# Reshaping a nanobody against holo-ACP synthase

The starting design is a 112-residue nanobody that sits against a largely helical surface of holo-ACP synthase from *Paenibacillus*. Every structure and outcome here is computed, and none has been measured.

Target sequence: MIGVGTDIVNFSHLRAITLVQEDPFIQKTYTPNEIAQAISRPEPFYYYVTRFAGKEAVFKSLAISGEGVSLKEIEILNDAEGRPNVILHGEIAKRVLQSSCAQVKISLSYDTDYAVAFAIAADGRSI

Starting design: EVQLVESGGGLVQAGGSLRLSCVASGITDGLEYMAWYRQPPGNERDWVATIVRSFTLYADSVKGRFTVSRDNAKNTLYLQMNSLEPEDTATYYCWDYRYAIWGQGTLVTVSS

This is the structural model for those sequences.
Amino acid sequence: MIGVGTDIVNFSHLRAITLVQEDPFIQKTYTPNEIAQAISRPEPFYYYVTRFAGKEAVFKSLAISGEGVSLKEIEILNDAEGRPNVILHGEIAKRVLQSSCAQVKISLSYDTDYAVAFAIAADGRSI
Amino acid sequence: EVQLVESGGGLVQAGGSLRLSCVASGITDGLEYMAWYRQPPGNERDWVATIVRSFTLYADSVKGRFTVSRDNAKNTLYLQMNSLEPEDTATYYCWDYRYAIWGQGTLVTVSS
Repeated sequence: MIGVGTDIVNFSHLRAITLVQEDPFIQKTYTPNEIAQAISRPEPFYYYVTRFAGKEAVFKSLAISGEGVSLKEIEILNDAEGRPNVILHGEIAKRVLQSSCAQVKISLSYDTDYAVAFAIAADGRSI
Repeated sequence: EVQLVESGGGLVQAGGSLRLSCVASGITDGLEYMAWYRQPPGNERDWVATIVRSFTLYADSVKGRFTVSRDNAKNTLYLQMNSLEPEDTATYYCWDYRYAIWGQGTLVTVSS
């Protein structure tokens, strides 16, 4: 196990990200695949904020430099069973390949006011 | 009441630098979800940069030249603008995602 990360986000702090279609925050933070999954839901706002918490938790679990990286490089997509999976891209992926990290596991949840995320970065020996 | 007031605009020659400030009042829990926008003369308001927690995002046209930062002790958001071009001429606005409010704007004019 390389690290753990957690994050909690108050939904009220990002209220404005769903008020404007094509918001730059959305376009710069989420991949096209993540956006496609979000807009297929009745309330994309909760999906976006929960994924934001997820990206923050994953980043914290990796214990790597954040210089020159973006949250878009941490992609979180639901599989057919609705389970979130982490896919790393770009500079983050390169830095992770130079570490002993083999995989990242994530759990996401939310309630009325908060989204919470928990992530484990593992070196492939055990998780 | 939450208010945002921009300052630091002015006339500058191409290649020059300016630092814009946005002072927030009525915010007590930090400037964690903020952005800069600009409105060129006769055009729509365009996104410039966003700061969310510890992450920053930039429009492609300003990346590498502009830097967004904040000082929560002073309740102030900054935009450092380097290598200014005539196309950067605009009224610059700060924006708060949490409260969905704009500042009044500060004019930047870049002469060739």

Numbering runs sequentially along each chain, not by an antibody scheme, and residues belong to the binder unless labelled as the target's.

All three binding loops take part. In CDR1, Tyr33 rests against target His13 and Leu14. In CDR2, Val52 meets target Phe25 and Phe52, Phe55 covers target Glu56, Phe59 and Leu71, and Leu57 lies against target Phe25 and Lys28. Nearby, Arg53 forms a salt bridge with target Asp7 and hydrogen-bonds to the backbone of target Ile8. In CDR3, Trp95 touches target Ala16, Tyr97 spans target Ala16 and Ile17, and Arg98 leans on target His13. The framework adds Trp47, against target Pro24 and Lys28, and Asp60, paired with that same lysine.

Each mutant is compared with the reference, the best design up to that point.

## 1. Positions 55, 95 and 98

The first mutant swaps phenylalanine 55 to valine, tryptophan 95 to phenylalanine and arginine 98 to histidine. This form is predicted to grip the target about as tightly as the starting design. Val55 still reaches target Leu71 but leaves target Glu56 and Phe59, while Phe95 stays on target Ala16. His98 adds contact with target Ser12, and Tyr97 gains a backbone hydrogen bond with target Ala16. Gains and losses may cancel, and the reference is unchanged.

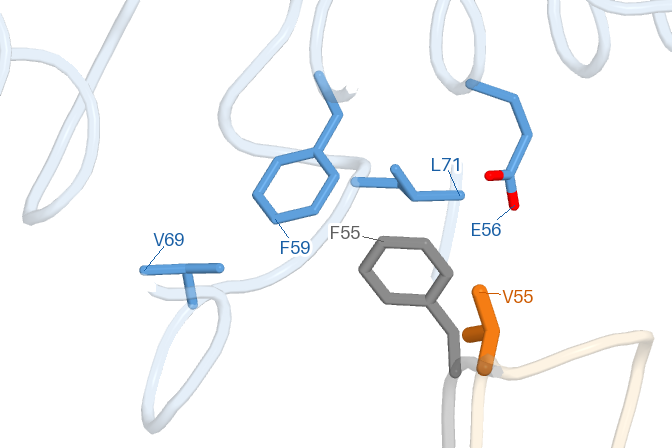
Phenylalanine 55 (gray, old) to valine (orange, new), beside target Glu56, Phe59, Val69 and Leu71 (blue). In every panel, a dashed line is a polar contact in that particular model; only those that persist from model to model count as bonds in the text.

## 2. Position 97

The tyrosine 97 to leucine mutant's predicted grip is far looser than before. Tyrosine lies against target Ala16 and Ile17, whereas with leucine the binder cannot be placed reliably. Hydrophobic character alone seems insufficient at this CDR3 site, which may need the flat ring, its hydroxyl or both. Tyr97 stays.

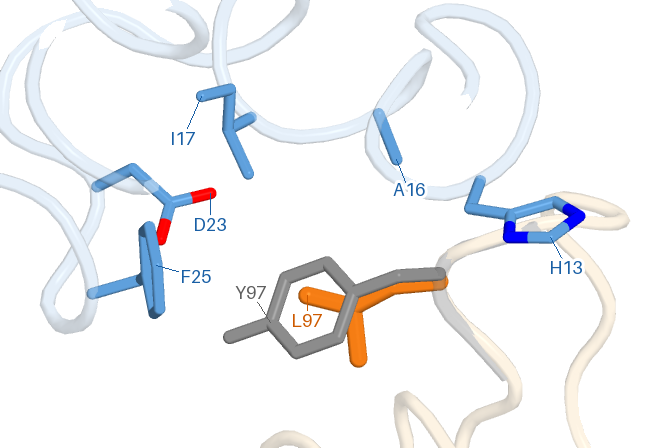
Tyrosine 97 to leucine, overlaid on the reference pose near target Ala16, Ile17, Asp23 and Phe25.

## 3. Position 52

When valine 52 to alanine is introduced into the reference, predicted binding improves. The smaller side chain still touches target Phe25 and Phe52, and hydrogen bonds appear elsewhere: Glu32 to target His13, the Tyr97 backbone to that of target Ala16, and the Arg98 backbone to target Arg15. Trimming CDR2 may let the other loops settle closer. Ala52 is carried forward.

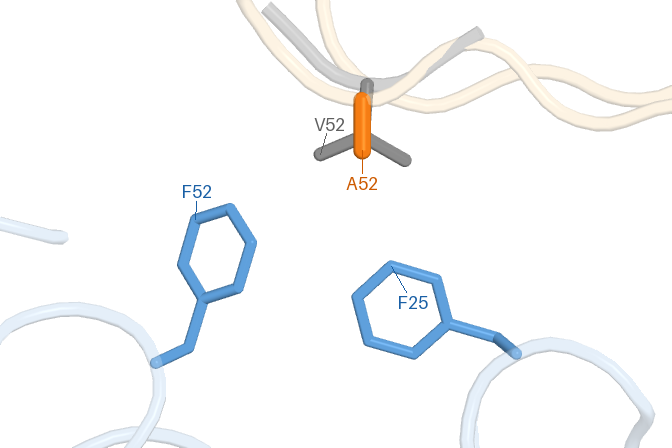
Valine 52 to alanine, beside target Phe25 and Phe52.

## 4. Position 33

The tyrosine 33 to phenylalanine form is predicted to grip the target more tightly. This CDR1 ring keeps its contacts with target His13, Leu14 and Phe52 and now also reaches target Phe25. Burying a hydroxyl without a partner is costly, so removing it plausibly suits this mostly nonpolar patch. Phe33 joins the reference.

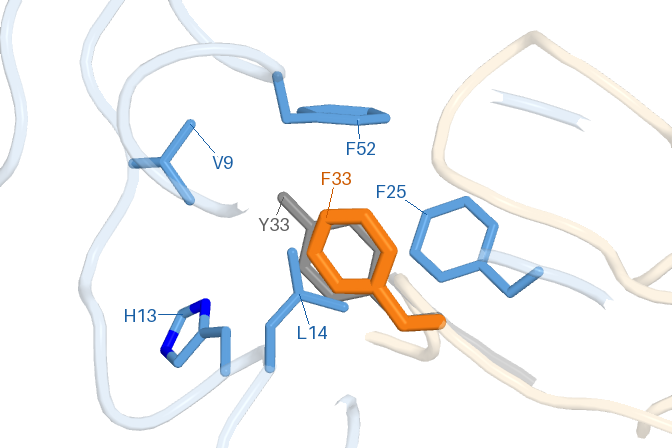
Tyrosine 33 to phenylalanine, among target His13, Leu14, Phe25 and Phe52.

## 5. Position 98

The arginine 98 to phenylalanine mutant's modelled grip is looser than before. The ring lies against target Ser12 and His13, but the hydrogen bond to that histidine disappears, as do the backbone bonds from residues 97, 98 and 99 to target Arg15. A rigid, nonpolar side chain may shift this stretch of CDR3 out of alignment. The swap is dropped.

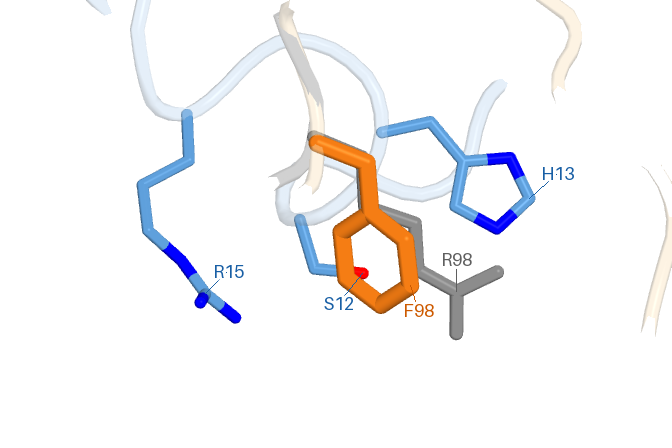
Arginine 98 to phenylalanine, beside target Ser12, His13 and Arg15.

## 6. Positions 97, 98 and 99

When tyrosine 97 to glycine, arginine 98 to tyrosine and tyrosine 99 to glutamine are introduced together, predicted binding is greatly weakened. No dependable arrangement of the complex emerges. In the reference, Tyr97 now nestles among target Leu14, Ala16, Ile17 and Phe25 and hydrogen-bonds to target Asp23. Losing that side chain is a likely cause, though the swaps cannot be separated. None is kept.

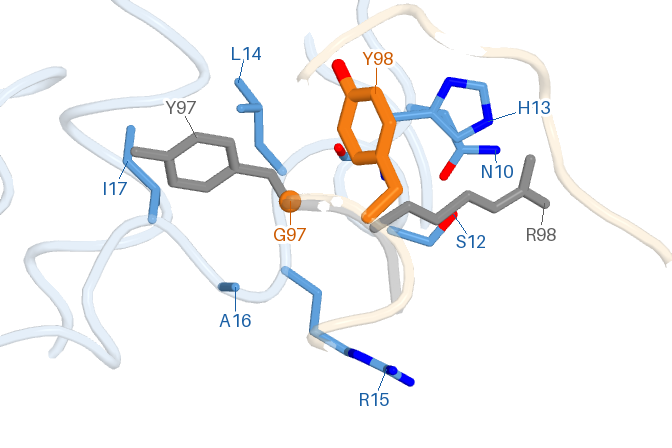
Tyrosine 97 to glycine and arginine 98 to tyrosine, overlaid on the reference pose along target Ser12 through Ile17.

## 7. Position 99

The tyrosine 99 to leucine form is expected to grip the target about as tightly as the reference. Both residues bond to target Arg15 through their backbone, which probably explains why the side chain matters little here. The reference keeps Tyr99.

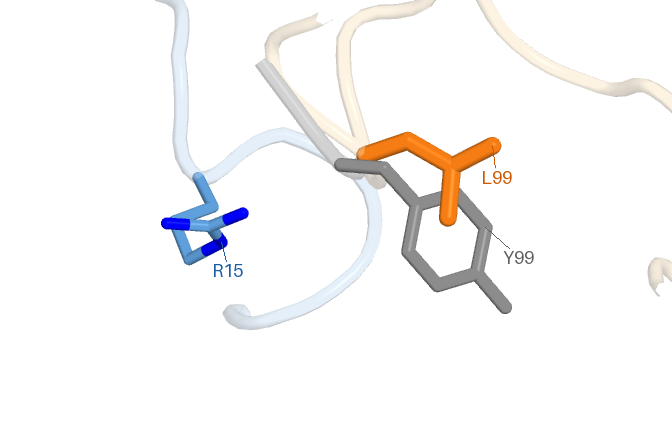
Tyrosine 99 to leucine, beside target Arg15.

## 8. Position 50

The threonine 50 to lysine mutant's computed grip is far looser than before. Threonine, in CDR2, only grazes target Phe25, yet with lysine the binder's placement becomes uncertain. A long, charged side chain probably finds neither room nor enough water beside that aromatic ring. Thr50 is retained.

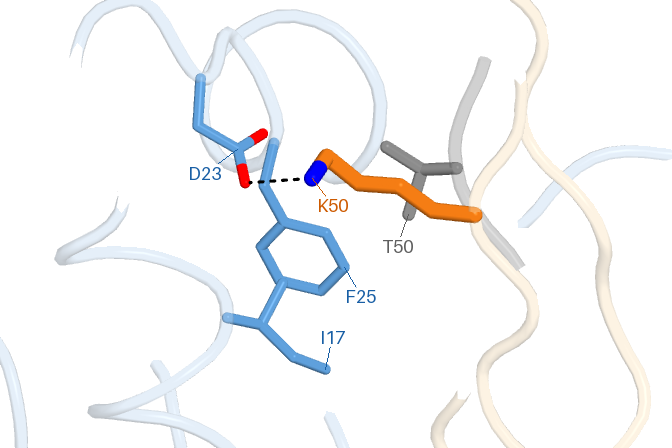
Threonine 50 to lysine, near target Ile17, Asp23 and Phe25.

## 9. Positions 32, 54 and 55

When glutamate 32 to leucine, serine 54 to arginine and phenylalanine 55 to isoleucine enter the reference, modelled binding improves. Leu32 replaces a hydrogen bond to target His13 with packing. Arg54 forms a salt bridge with target Glu56, where serine had no lasting partner. Ile55 keeps target Leu71 and trades target Glu56 and Phe59 for target Phe52.

Together, the charge pairing and repacking appear to outweigh a lost bond between the Tyr99 backbone and target Arg15, although no single swap can be credited. All three are carried forward.

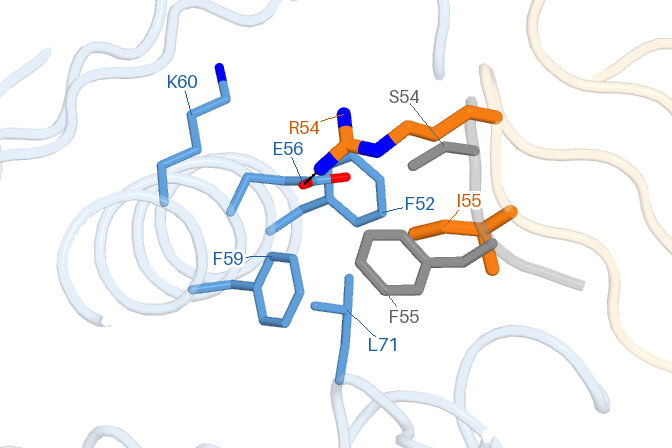
Phenylalanine 55 to isoleucine and serine 54 to arginine, near target Phe52, Glu56, Phe59 and Leu71.

## 10. Positions 29, 53 and 97

The form carrying aspartate 29 to alanine, arginine 53 to leucine and tyrosine 97 to glutamate is predicted to grip far less tightly. It has no trustworthy position on the target. Leucine cannot reproduce the salt bridges that Arg53 now makes with target Asp7 and Glu56, and Glu97 would bring negative charge near target Asp23. Either could be damaging, whereas Asp29 only brushes target His13. The reference stands.

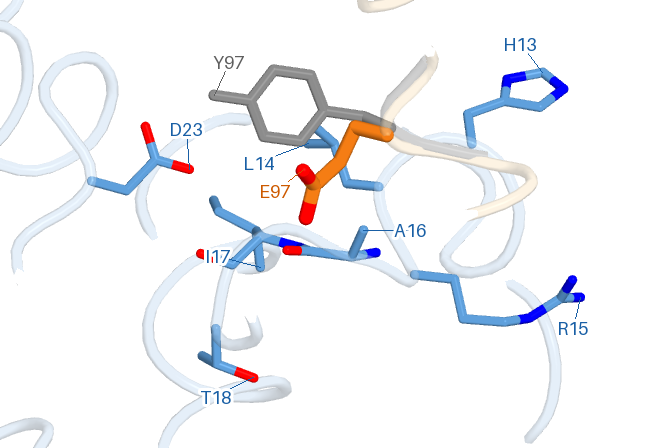
Tyrosine 97 to glutamate, overlaid on the reference pose near target Leu14, Ala16, Ile17 and Asp23.

## 11. Positions 33, 53 and 97

With phenylalanine 33 to leucine, arginine 53 to lysine and tyrosine 97 to phenylalanine, the predicted grip is far looser than before. The complex is too uncertain for new contacts to be read. Each swap looks conservative but removes something specific: the ring against target Leu14 and Phe52, the forked guanidinium group serving target Asp7 and Glu56, or the hydroxyl available to target Asp23. Their shares in the loss are unknown, and all are discarded.

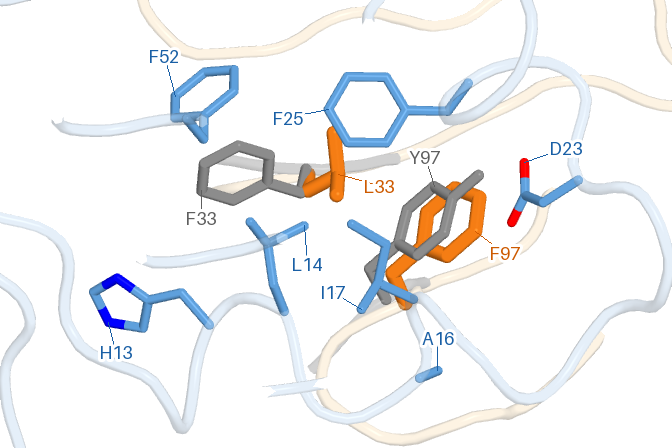
Tyrosine 97 to phenylalanine and phenylalanine 33 to leucine, overlaid on the reference pose near target Leu14, Asp23, Phe25 and Phe52.

## 12. Position 95

When tryptophan 95 to valine is introduced, computed binding is greatly weakened. Tryptophan covers target Ala16 and Val20, while valine scarcely reaches the latter. Tyr97 also loses its packing against target Ala16 and Phe25, and Ile55 leaves target Phe52. The large ring seems to support the surrounding interface, consistent with phenylalanine being tolerated in mutant 1. Trp95 stays.

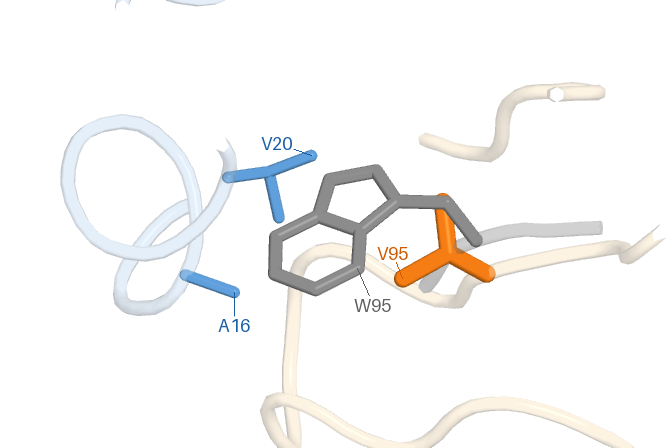
Tryptophan 95 to valine, beside target Ala16 and Val20.

## 13. Position 30

The glycine 30 to proline form is predicted to grip about as tightly as the reference. Neither residue makes a persistent contact with the target, and CDR1 apparently accommodates proline's stiffer backbone. The reference is unchanged.

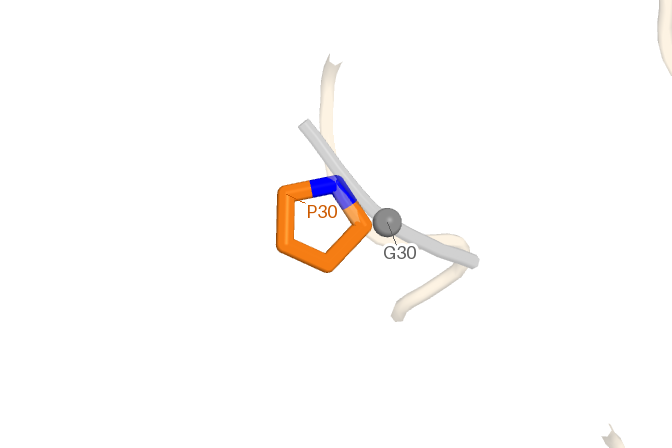
Glycine 30 to proline, with no target residue close enough to draw.

## 14. Position 98

The arginine 98 to asparagine mutant's expected grip is neither appreciably tighter nor looser than before. Asparagine gives up contact with target Ser12 and the hydrogen bond to target His13, but still rests on that histidine, as Asp29 now does too. Unlike phenylalanine, it preserves the backbone bond to target Arg15, suggesting that loop alignment matters more than positive charge. The reference remains as it was.

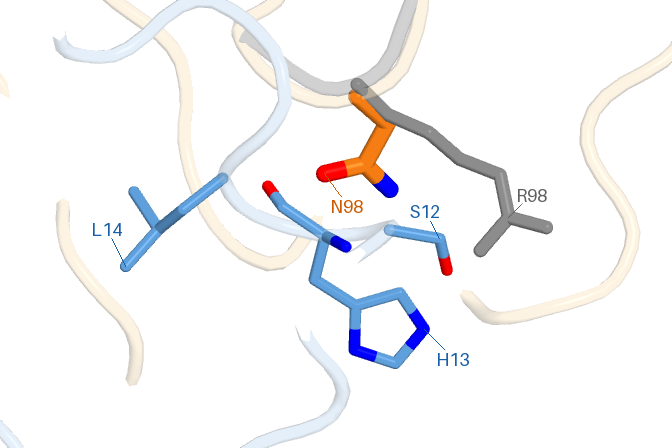
Arginine 98 to asparagine, beside target Ser12, His13 and Leu14.

## 15. Position 58

When tyrosine 58 to phenylalanine is introduced, predicted binding is essentially unchanged. A glancing contact between this CDR2 residue and target Lys28 becomes a hydrogen bond from the binder's backbone, without evident benefit. The hydroxyl appears dispensable, but the swap is not adopted.

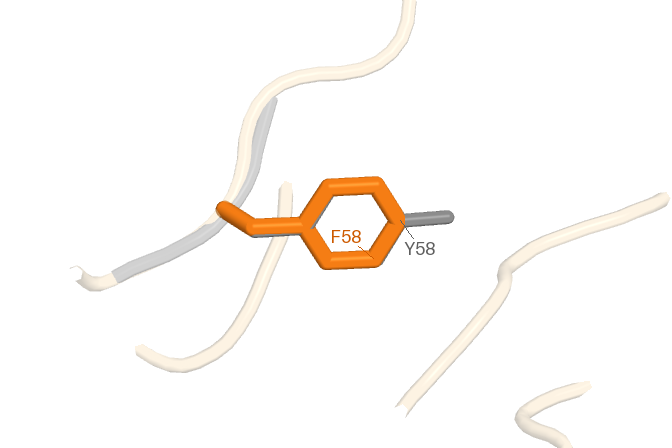
Tyrosine 58 to phenylalanine, with no target residue near enough to show.

## 16. Positions 58, 97 and 98

The form with tyrosine 58 to isoleucine, tyrosine 97 to histidine and arginine 98 to tryptophan is predicted to grip far less tightly. Residue 58 still only skims target Lys28. His97 keeps hydrogen bonds with target Ala16 and Asp23, but loses packing against both and against target Phe25, along with its backbone bond to target Arg15. Trp98 lacks arginine's hydrogen bond to target His13.

Elsewhere, Phe33 picks up target Phe25 while Ile55 leaves target Phe52. The smaller ring at 97 may underfill its site, though the other swaps could contribute. None is retained.

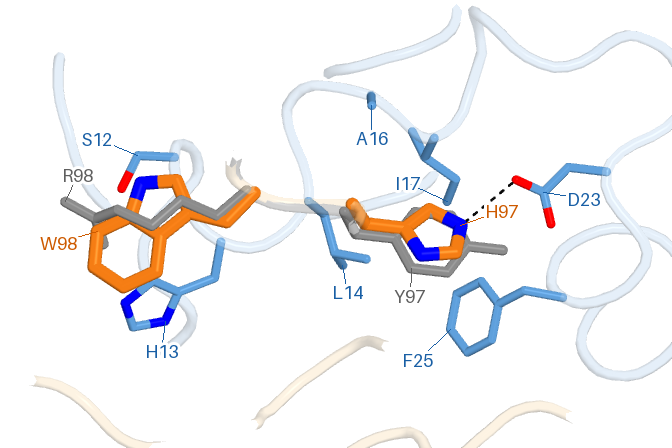
Tyrosine 97 to histidine and arginine 98 to tryptophan, near target His13, Ala16, Asp23 and Phe25.

## 17. Position 53

The arginine 53 to isoleucine mutant's modelled grip is far looser than before. Isoleucine touches target Phe52 but forfeits the salt bridges to target Asp7 and Glu56 and the bond to the backbone of target Ile8. Packing also shifts around Phe33, Thr50 and Trp95. Arg54 takes up target Asp7 without rescuing the design, which suggests that a nearby charge cannot replace the whole polar network. Arg53 stays.

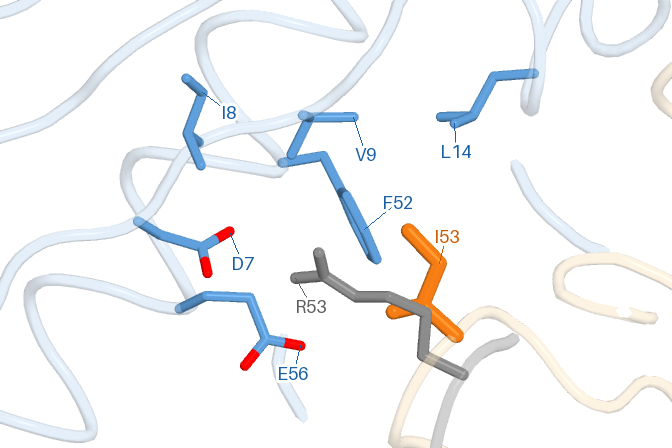
Arginine 53 to isoleucine, among target Asp7, Ile8, Phe52 and Glu56.

## 18. Positions 29, 32 and 52

When aspartate 29 to serine, leucine 32 to aspartate and alanine 52 to isoleucine are introduced, predicted binding falls sharply. Residues 29 and 32 lose touch with target His13. Ile52 meets target Phe25 and Phe52, but Phe33 loses the latter, and Tyr97 loses target Leu14 and its backbone bond with target Arg15. Bulk at 52 may prop the interface open, as mutant 3 suggests, though the CDR1 swaps may also matter. The mutant is set aside.

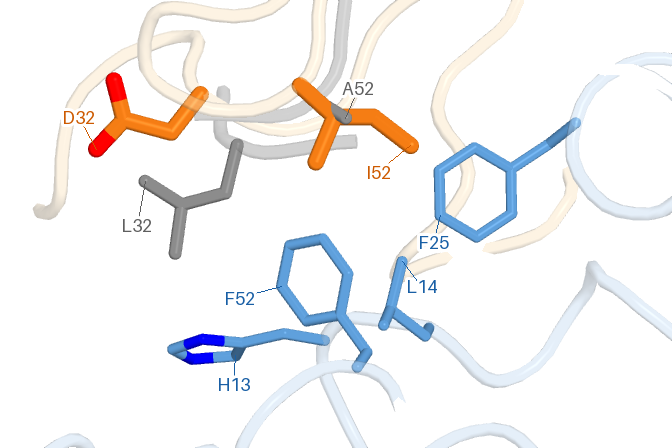
Alanine 52 to isoleucine and leucine 32 to aspartate, near target His13, Leu14, Phe25 and Phe52.

## 19. Positions 29, 30 and 98

The form combining aspartate 29 to glutamate, glycine 30 to proline and arginine 98 to asparagine is predicted to grip more tightly. The longer Glu29 hydrogen-bonds to target Ser12, and Pro30 lightly brushes target His13. Asn98 keeps the backbone bond to target Arg15 and directs its side-chain hydrogen bond there instead of to target His13. Phe33 regains target Phe25, while Asp60 loses its salt bridge with target Lys28.

Pro30 and Asn98 are each neutral alone, so the gain may come from Glu29 or from the combination. All three swaps are kept.

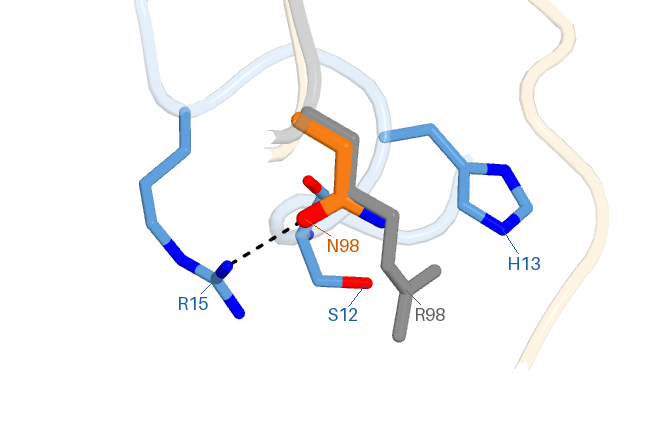
Arginine 98 to asparagine, beside target Ser12, His13 and Arg15.

## The resulting design

Mutant 19 is the best design overall, with a confidently modelled interface and far better predicted binding than the start. Its new residues are Glu29, Pro30, Leu32, Phe33, Ala52, Arg54, Ile55 and Asn98.

Final design: EVQLVESGGGLVQAGGSLRLSCVASGITEPLLFMAWYRQPPGNERDWVATIARRITLYADSVKGRFTVSRDNAKNTLYLQMNSLEPEDTATYYCWDYNYAIWGQGTLVTVSS

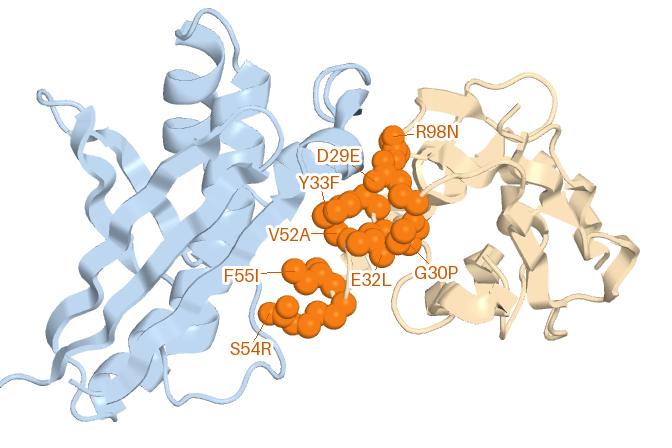
The final complex, with the target pale blue, the binder pale orange and side chains that differ from the start as orange spheres.

## What this target wants from a binder

The predictions favor three anchors. Arg53 supplies charge and hydrogen-bond donors to target Asp7, Glu56 and the Ile8 backbone. Tyr97 fills the space among target Leu14, Ala16, Ile17 and Phe25 while bonding to target Asp23. An aromatic residue at 95, here tryptophan, covers target Ala16 and Val20.

Around target Phe25 and Phe52, they favor a close nonpolar fit, with phenylalanine at 33 and a small alanine at 52, accompanied by the unchanged Thr50 and Leu57. Leu32, Arg54 and Ile55 help as a group, offering nonpolar packing and another positive partner for target Glu56. Glu29, Pro30 and Asn98 likewise help together, with polar side chains meeting target Ser12 and Arg15. Positions 30, 58 and 99 tolerate the single swaps tried.

The predictions argue against aliphatic replacements for the anchors, lysine at 50, and probably bulk at 52 or large nonpolar rings at 98. They tend to favor designs that hold the backbone of residues 97 and 98 against target Arg15 and Ala16.